Client: How does a small binder grip strands where greasy side chains lie among charged ones? My target is a thioesterase domain-containing protein from Candidatus Giovannonibacteria.

Target: MIEVIDMKKEKSFQDYFPGNGCAGCGPANKTAHGHRIKTRWGSKPALETICEWKPALHPACRAGRPGTLHGGCAISLMDCNSIWTAIAARYEFEGRPFGSKPIIYYVTAGLKEPCKFIRPLPLDADHLTILSKVMEMHEKSGTCVLYSEIVVKGIKYAETGVIAVRVKPDKKENWGWIHPTQKK

Starting minibinder: MRRRLTEADLERLKELARAGDGDDDDFFLLMMELFDDNWEELWGSPEFQDAFDLVWRRRWRAVRRR

Predicted complex (target, then binder):
Amino acid sequence: MIEVIDMKKEKSFQDYFPGNGCAGCGPANKTAHGHRIKTRWGSKPALETICEWKPALHPACRAGRPGTLHGGCAISLMDCNSIWTAIAARYEFEGRPFGSKPIIYYVTAGLKEPCKFIRPLPLDADHLTILSKVMEMHEKSGTCVLYSEIVVKGIKYAETGVIAVRVKPDKKENWGWIHPTQKK
Amino acid sequence: MRRRLTEADLERLKELARAGDGDDDDFFLLMMELFDDNWEELWGSPEFQDAFDLVWRRRWRAVRRR
Repeated sequence: MIEVIDMKKEKSFQDYFPGNGCAGCGPANKTAHGHRIKTRWGSKPALETICEWKPALHPACRAGRPGTLHGGCAISLMDCNSIWTAIAARYEFEGRPFGSKPIIYYVTAGLKEPCKFIRPLPLDADHLTILSKVMEMHEKSGTCVLYSEIVVKGIKYAETGVIAVRVKPDKKENWGWIHPTQKK
Repeated sequence: MRRRLTEADLERLKELARAGDGDDDDFFLLMMELFDDNWEELWGSPEFQDAFDLVWRRRWRAVRRR
């Protein structure tokens, strides 16, 4: 098997939560503005993730500049891929099966330096590759320091530092993660 | 947990940010405790934002060295 990456056949992190309606990551967001990213472990499981995303399937993500992806969409891709990386890494850190209860929730506390649009992101690319890496996982708080980038054909186009914080167990849960077939 | 943000909380966050003890997890624990009930007031505080940026730069420098 030369296709070392059979990533499109593996269940993505988001597929465990088919009722999630988030604009960036929700499988249930079928609107023109739903990005529906699919995040999977990359070359270093538990530390690095990858998402391949096809701009042609998302015509609503156009910037005013012709042929260019909207910057907000680019941010959304890195934001959500980072959050699902933090969630998945925390399950690994705790030695728990992915998706097991109690559900691990993260929110983005900040997009931080380095945070840059390095090159205009092309809509005519076959795909964009979003790479996220856990830089640090804090034992007690669960706070996760991450680095994310968007790459096209091996060239970096955008990047950001991300700080993701865990939602406390005694707060609201199930934010948009209700499975559509199990809605009450 | 009705955790109202106080001036003492802001002073503690600033103290933790400036001290830089360990891996800064105590800063993050207090921030997490305050977050959901005080989001707008906390994030709107320049004092908090300065402390948060100091901690971020310290964490980033520590992890990129590896």

Consultant: It has to cover nonpolar surface without stranding polar groups away from water. All structures and outcomes here are computed, so real binding may differ. Each candidate modifies the best design so far, the template.

Client: Binder Asp25 touches target His138 and hydrogen-bonds to Lys140 and Ser141. Would the binder bind better or worse after p.Asp25Glu?

Consultant: Better, by prediction, so this becomes the template. Glu25 adds a bond to the target's Glu139 backbone, perhaps through longer reach, though binder Asp23 loses its bonds to His138.

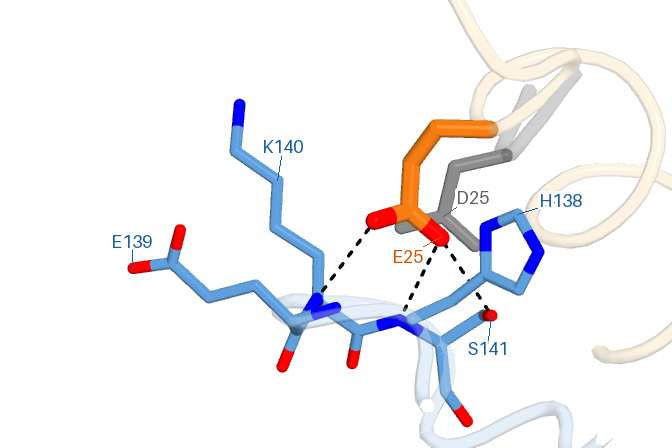
The p.Asp25Glu replacement, old side chain gray and new orange, with target His138, Glu139, Lys140 and Ser141 in blue. Only one of the repeated predictions is pictured each time, with dashes for its possible hydrogen bonds; the text counts only contacts that most of the models share.

Client: Binder Val63 rests against target Met135 and Glu136. Is binding better with p.Val63Ala?

Consultant: No, it is predicted to be worse, so valine stays. Alanine keeps only Met135, probably being too short to cover both.

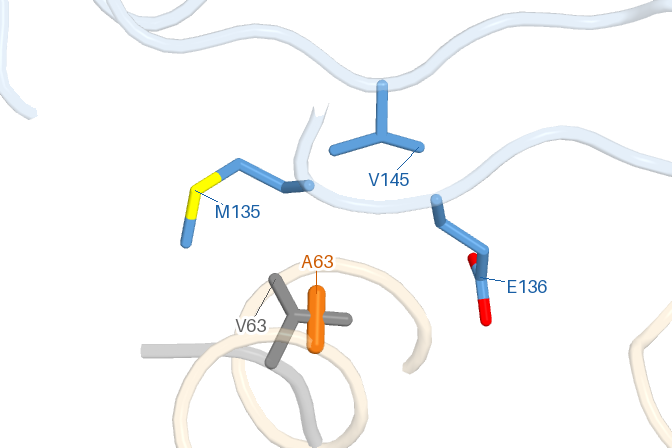
The p.Val63Ala replacement beside target Met135, Glu136 and Val145.

Client: Binder Glu25 bonds to the target's Ser141 loop, while Trp56 lies against target Lys112, Val145 and Gly161 through Ile163 and bonds to the Glu113 backbone. How would binding shift with p.Glu25Ser and p.Trp56Asp?

Consultant: It is expected to weaken greatly, and both are dropped. No reliable pose emerges. Putting a charge where a broad ring was sheltered is a plausible cause, but the serine may contribute.

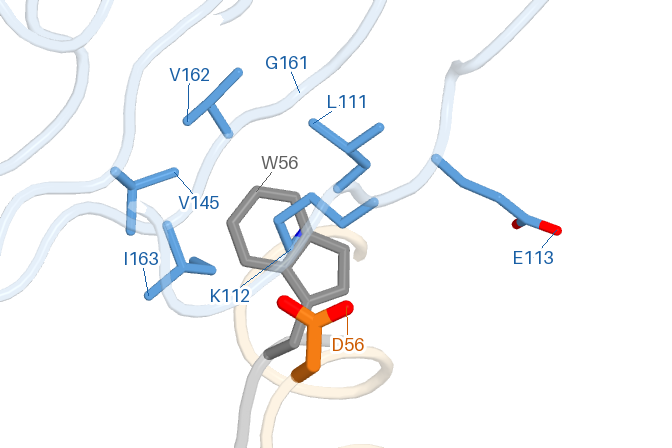
The p.Trp56Asp replacement near target Lys112, Glu113, Val145 and Ile163.

Client: Binder Met32 touches target Ser141, and Trp43 touches target Ala109. Tell me if p.Met32Arg with p.Trp43Phe compromises binding.

Consultant: It doesn't; predicted binding strengthens, and both join the template. Phe43 still meets Ala109. Arg32 adds a hydrogen bond to the backbone of target Arg166, which may offset their like charges, though neither replacement can be credited alone.

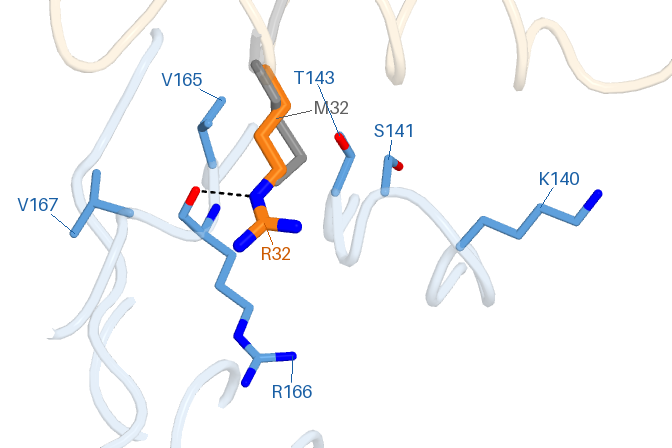
The p.Met32Arg replacement near target Ser141, Val165 and Arg166.

Client: Binder Phe35 contacts target Val107, Val165 and Val167; Phe52 contacts target Ala109, Lys112 and Ile163; Trp39 has no lasting partner. Would binding be better or worse after p.Phe35Leu, p.Trp39Glu and p.Phe52Leu?

Consultant: Better, as modelled, and all three carry forward. Leu35 gives up Val107, Leu52 gives up Ala109, Glu39 stays free, and binder Met31 gains target Val165. Smaller side chains might let the helices settle, but the contacts don't clearly explain the gain.

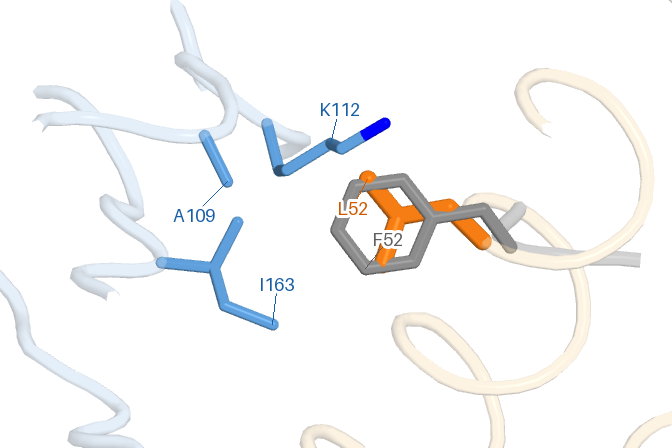
The p.Phe52Leu replacement beside target Ala109, Lys112 and Ile163.

Client: Binder Glu40 makes no persistent contact. Does the binder hold the target better with p.Glu40Asp?

Consultant: No, about the same is expected, and the template stands. Aspartate also lacks a partner and preserves the charge, which probably explains it.

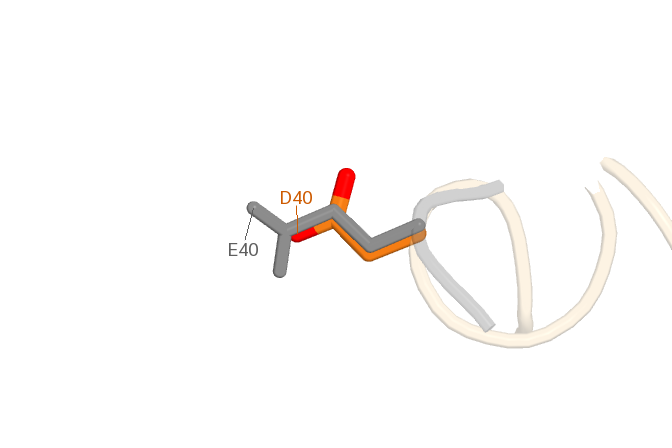
The p.Glu40Asp replacement, with no target residue near enough to draw.

Client: Binder Glu25 bonds to target Ser141, and Phe28 nestles against target His138, Thr143 and Ile163. How would binding shift with p.Glu25Tyr and p.Phe28Ser?

Consultant: Predicted binding falls sharply, so neither is kept. The binder cannot be placed with confidence. Losing the phenyl ring may uncover that patch, though this pair doesn't isolate it.

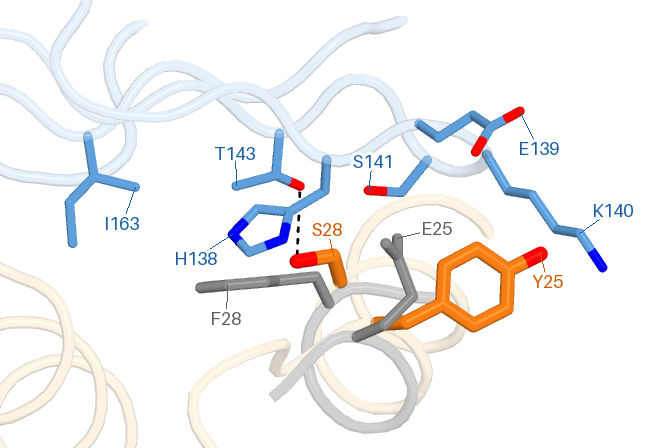
The p.Glu25Tyr and p.Phe28Ser replacements near target His138, Ser141, Thr143 and Ile163.

Client: Binder Arg32 now bonds to the target's Ser141 backbone and lies against Arg166; Phe43 meets target Ala109. Tell me if p.Arg32Ile with p.Phe43Leu compromises binding.

Consultant: Yes, computed binding suffers, and the template stays. Ile32 touches Ser141 without bonding, and Leu43 loses Ala109. Either loss could be responsible.

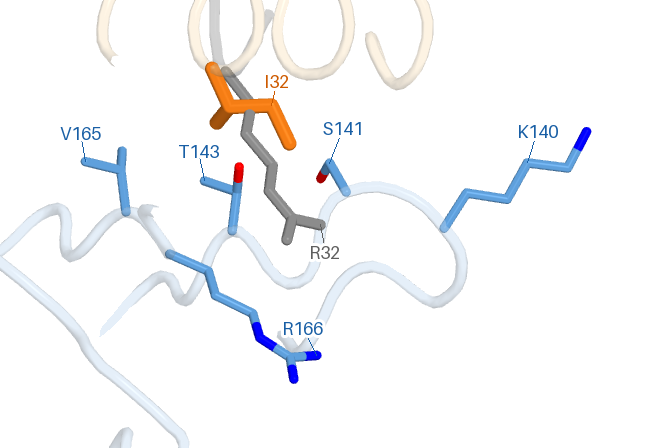
The p.Arg32Ile replacement near target Ser141, Thr143 and Arg166.

Client: Binder Gly44 sits in a helix without a regular target partner. Would binding be better or worse after p.Gly44Ala?

Consultant: Neither, the prediction is similar, so glycine remains. Alanine generally suits helices, but it finds no target contact here.

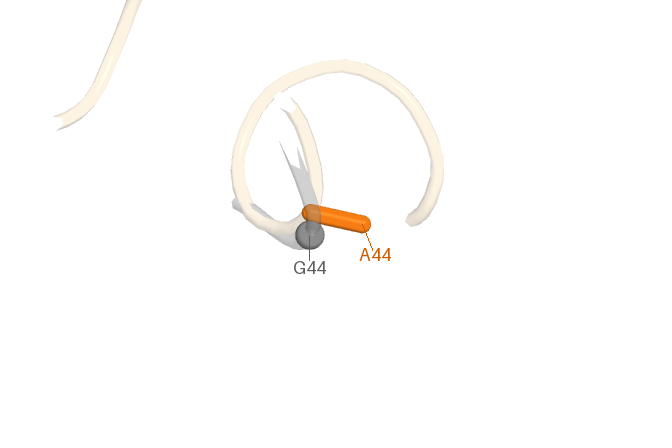
The p.Gly44Ala replacement, with no target residue within drawing range.

Client: Binder Glu25 touches target Lys140 and bonds to Ser141. Is binding better with p.Glu25Tyr alone?

Consultant: No, about the same by prediction, and Glu25 stays. Tyrosine instead bonds to target Glu136 and leans on His138, apparently a fair exchange. That points to p.Phe28Ser as the likelier trouble in the earlier pair.

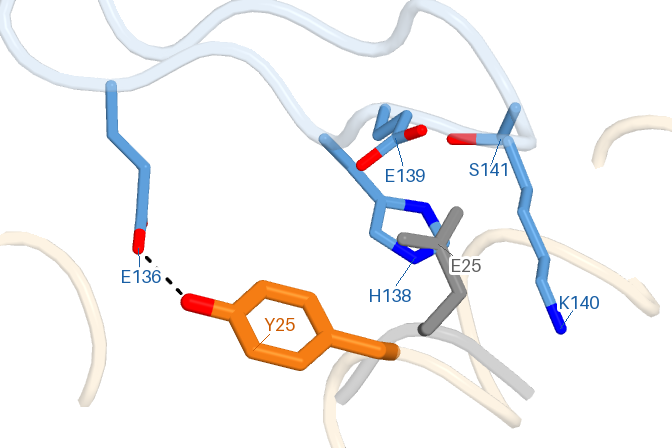
The p.Glu25Tyr replacement beside target Glu136, His138 and Ser141.

Client: Binder Glu25 and Phe28 have those same partners, and Arg66 only grazes target Glu136. How would binding shift with p.Glu25Lys, p.Phe28His and p.Arg66Tyr?

Consultant: It is modelled as much weaker, so none is retained. Lys25 touches target His138 but loses the Ser141 bonds, His28 loses target Ile163, and Tyr66 is unengaged. Lysine cannot accept hydrogen bonds and histidine is more polar than phenylalanine; both may matter.

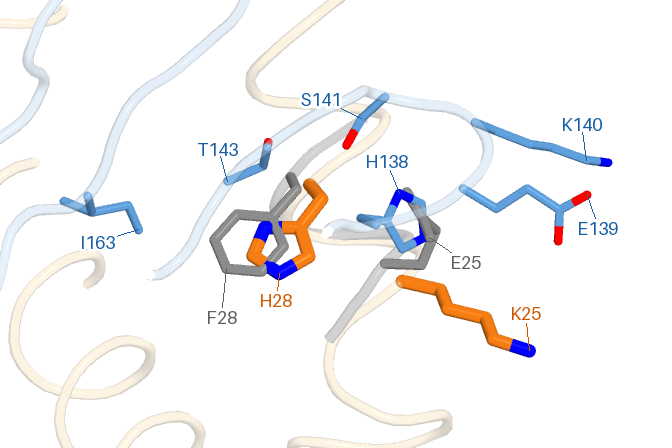
The p.Phe28His and p.Glu25Lys replacements near target His138, Ser141 and Ile163.

Client: Binder Leu29 meets target Lys140 and Ser141, while Trp60 covers target Pro114, Met135 and Tyr147. Tell me if p.Leu29Gln with p.Trp60His compromises binding.

Consultant: Yes, severely in the prediction, and both are discarded. There is no dependable pose to inspect. Each reduces nonpolar surface, a possible cause.

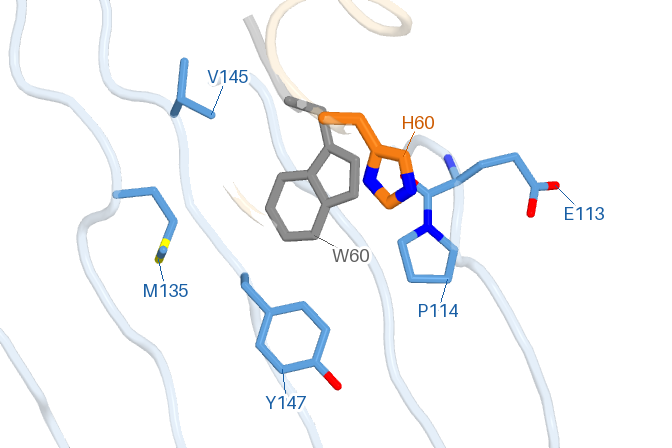
The p.Trp60His replacement beside target Pro114, Met135 and Tyr147.

Client: Binder Asp23 and Phe28 both touch target His138, and Asp36 bonds to the target's Lys168 backbone. Would binding be better or worse after p.Asp23Gly, p.Phe28Trp and p.Asp36Ser?

Consultant: Worse, as computed, leaving the template unchanged. Trp28 keeps the old ring's partners and adds a bond to His138, but Gly23 and Ser36 disengage. Those losses, or the bulkier ring, may outweigh it.

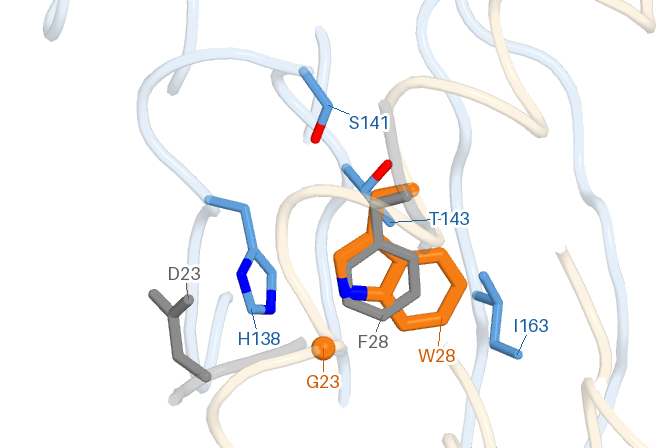
The p.Phe28Trp and p.Asp23Gly replacements near target His138, Thr143 and Ile163.

Client: With binder Asp36 on target Lys168, and Val63 on target Met135 and Glu136, is binding better with p.Asp36Glu and p.Val63Lys?

Consultant: No, it is predicted to be far worse, and neither stays. Glu36 trades the backbone bond for a salt bridge to Lys168, and Lys63 keeps valine's neighbours. Elsewhere, binder Phe28 loses target Ile163 and Glu25 loses a bond to target Ser141, suggesting a shifted fit that new charge pairs don't repay.

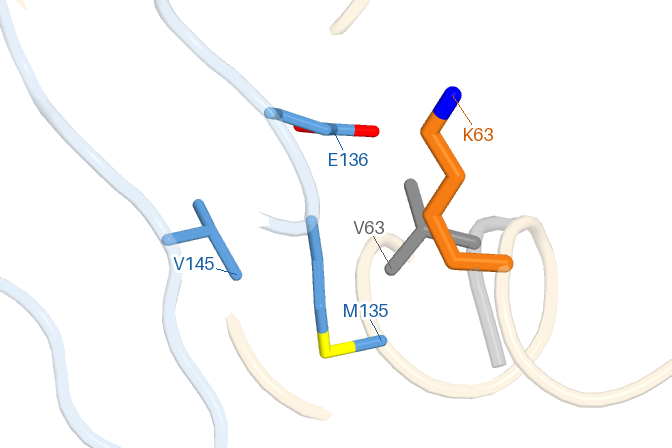
The p.Val63Lys replacement beside target Met135, Glu136 and Val145.

Client: Binder Glu25 bonds to target Ser141, Leu35 covers target Val165 and Val167, and Arg66 skims target Glu136. How would binding shift with p.Glu25Gln, p.Leu35Asp and p.Arg66Asn?

Consultant: A large weakening is expected, so the template holds. The pose is uncertain. Aspartate facing valines would be costly to strip of water, although its share isn't isolated.

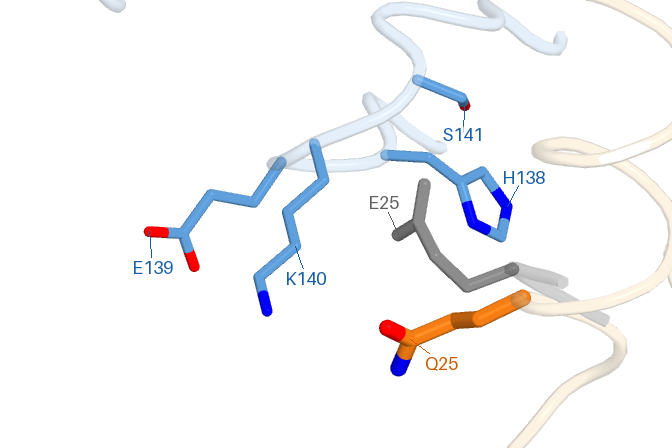
The p.Glu25Gln replacement near target His138, Glu139, Lys140 and Ser141.

Client: Binder Asp23 touches target His138 from a loop. Tell me if p.Asp23Ala compromises binding.

Consultant: No, predicted binding is intact, though this candidate isn't adopted. Alanine loses the contact, which therefore seems dispensable.

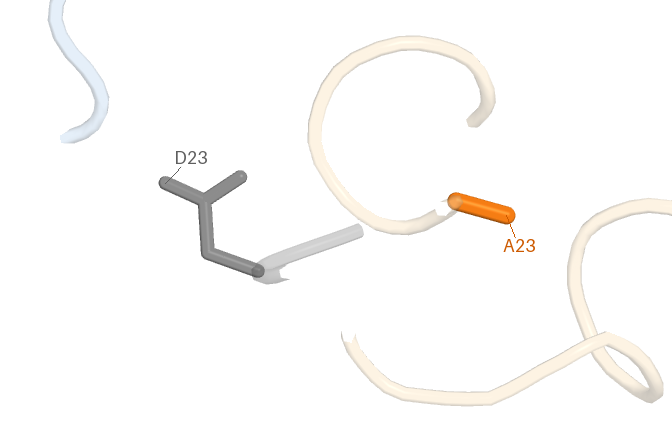
The p.Asp23Ala replacement, with the old binder overlaid on the new pose and no target residue close enough to show.

Client: Binder Arg32 bonds to target Ser141, and Trp56 spans the target strands around Val145 and Ile163. Would binding be better or worse after p.Arg32Ala and p.Trp56Asp?

Consultant: Far worse, by prediction, and neither is kept. No trustworthy pose results. Both candidates containing Asp56 fare this way, implicating the lost tryptophan, although each carries another replacement.

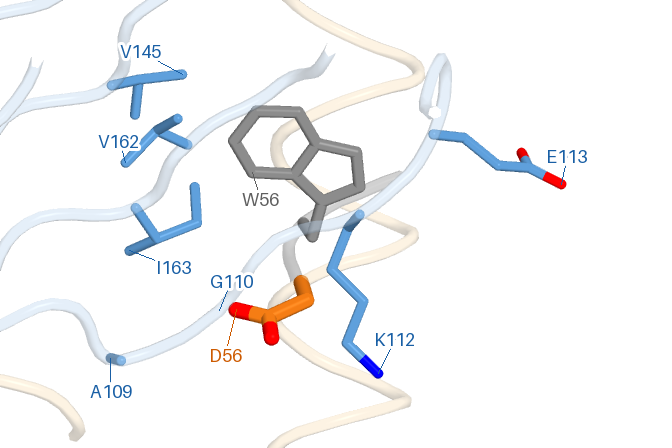
The p.Trp56Asp replacement near target Ala109, Glu113, Val145 and Ile163.

Client: Which design is best overall?

Consultant: The template carrying p.Asp25Glu, p.Met32Arg, p.Phe35Leu, p.Trp39Glu, p.Trp43Phe and p.Phe52Leu. It is predicted to bind far better than the start, with a confidently modelled interface.

Final design: MRRRLTEADLERLKELARAGDGDDEDFFLLMRELLDDNEEELFGSPEFQDALDLVWRRRWRAVRRR

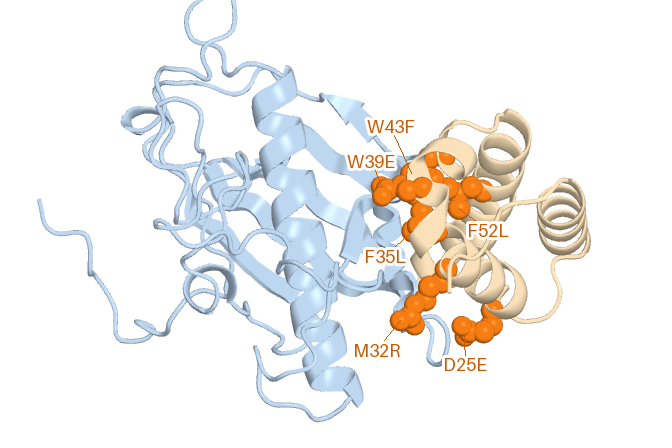
The whole final complex, target pale blue and binder pale orange, with side chains that differ from the start as orange spheres.

Client: What does this target want from a binder?

Consultant: The predictions favor a nonpolar core: binder Phe28 against target His138, Thr143 and Ile163, Trp56 across target Val145 and Ile163, and Trp60 over target Pro114, Met135 and Tyr147. Around those rings, binder Leu29, Leu35, Phe43 and Leu52 suit the surface, and valine beats alanine at 63.

At the rim, they favor hydrogen bonds to the target backbone from binder Glu25, Arg32 and Asp36, though tyrosine at 25 does about as well through other partners. Binder Asp53 and Arg59 pair with target Lys112 and Glu136, but their importance is untested. Binder positions 23, 40 and 44 tolerate the small changes tried.

Much of this is inferred from combined replacements, but the predictions argue against swapping the core rings for small or polar residues, facing the target's valines with a charge, or assuming that an extra salt bridge improves the fit.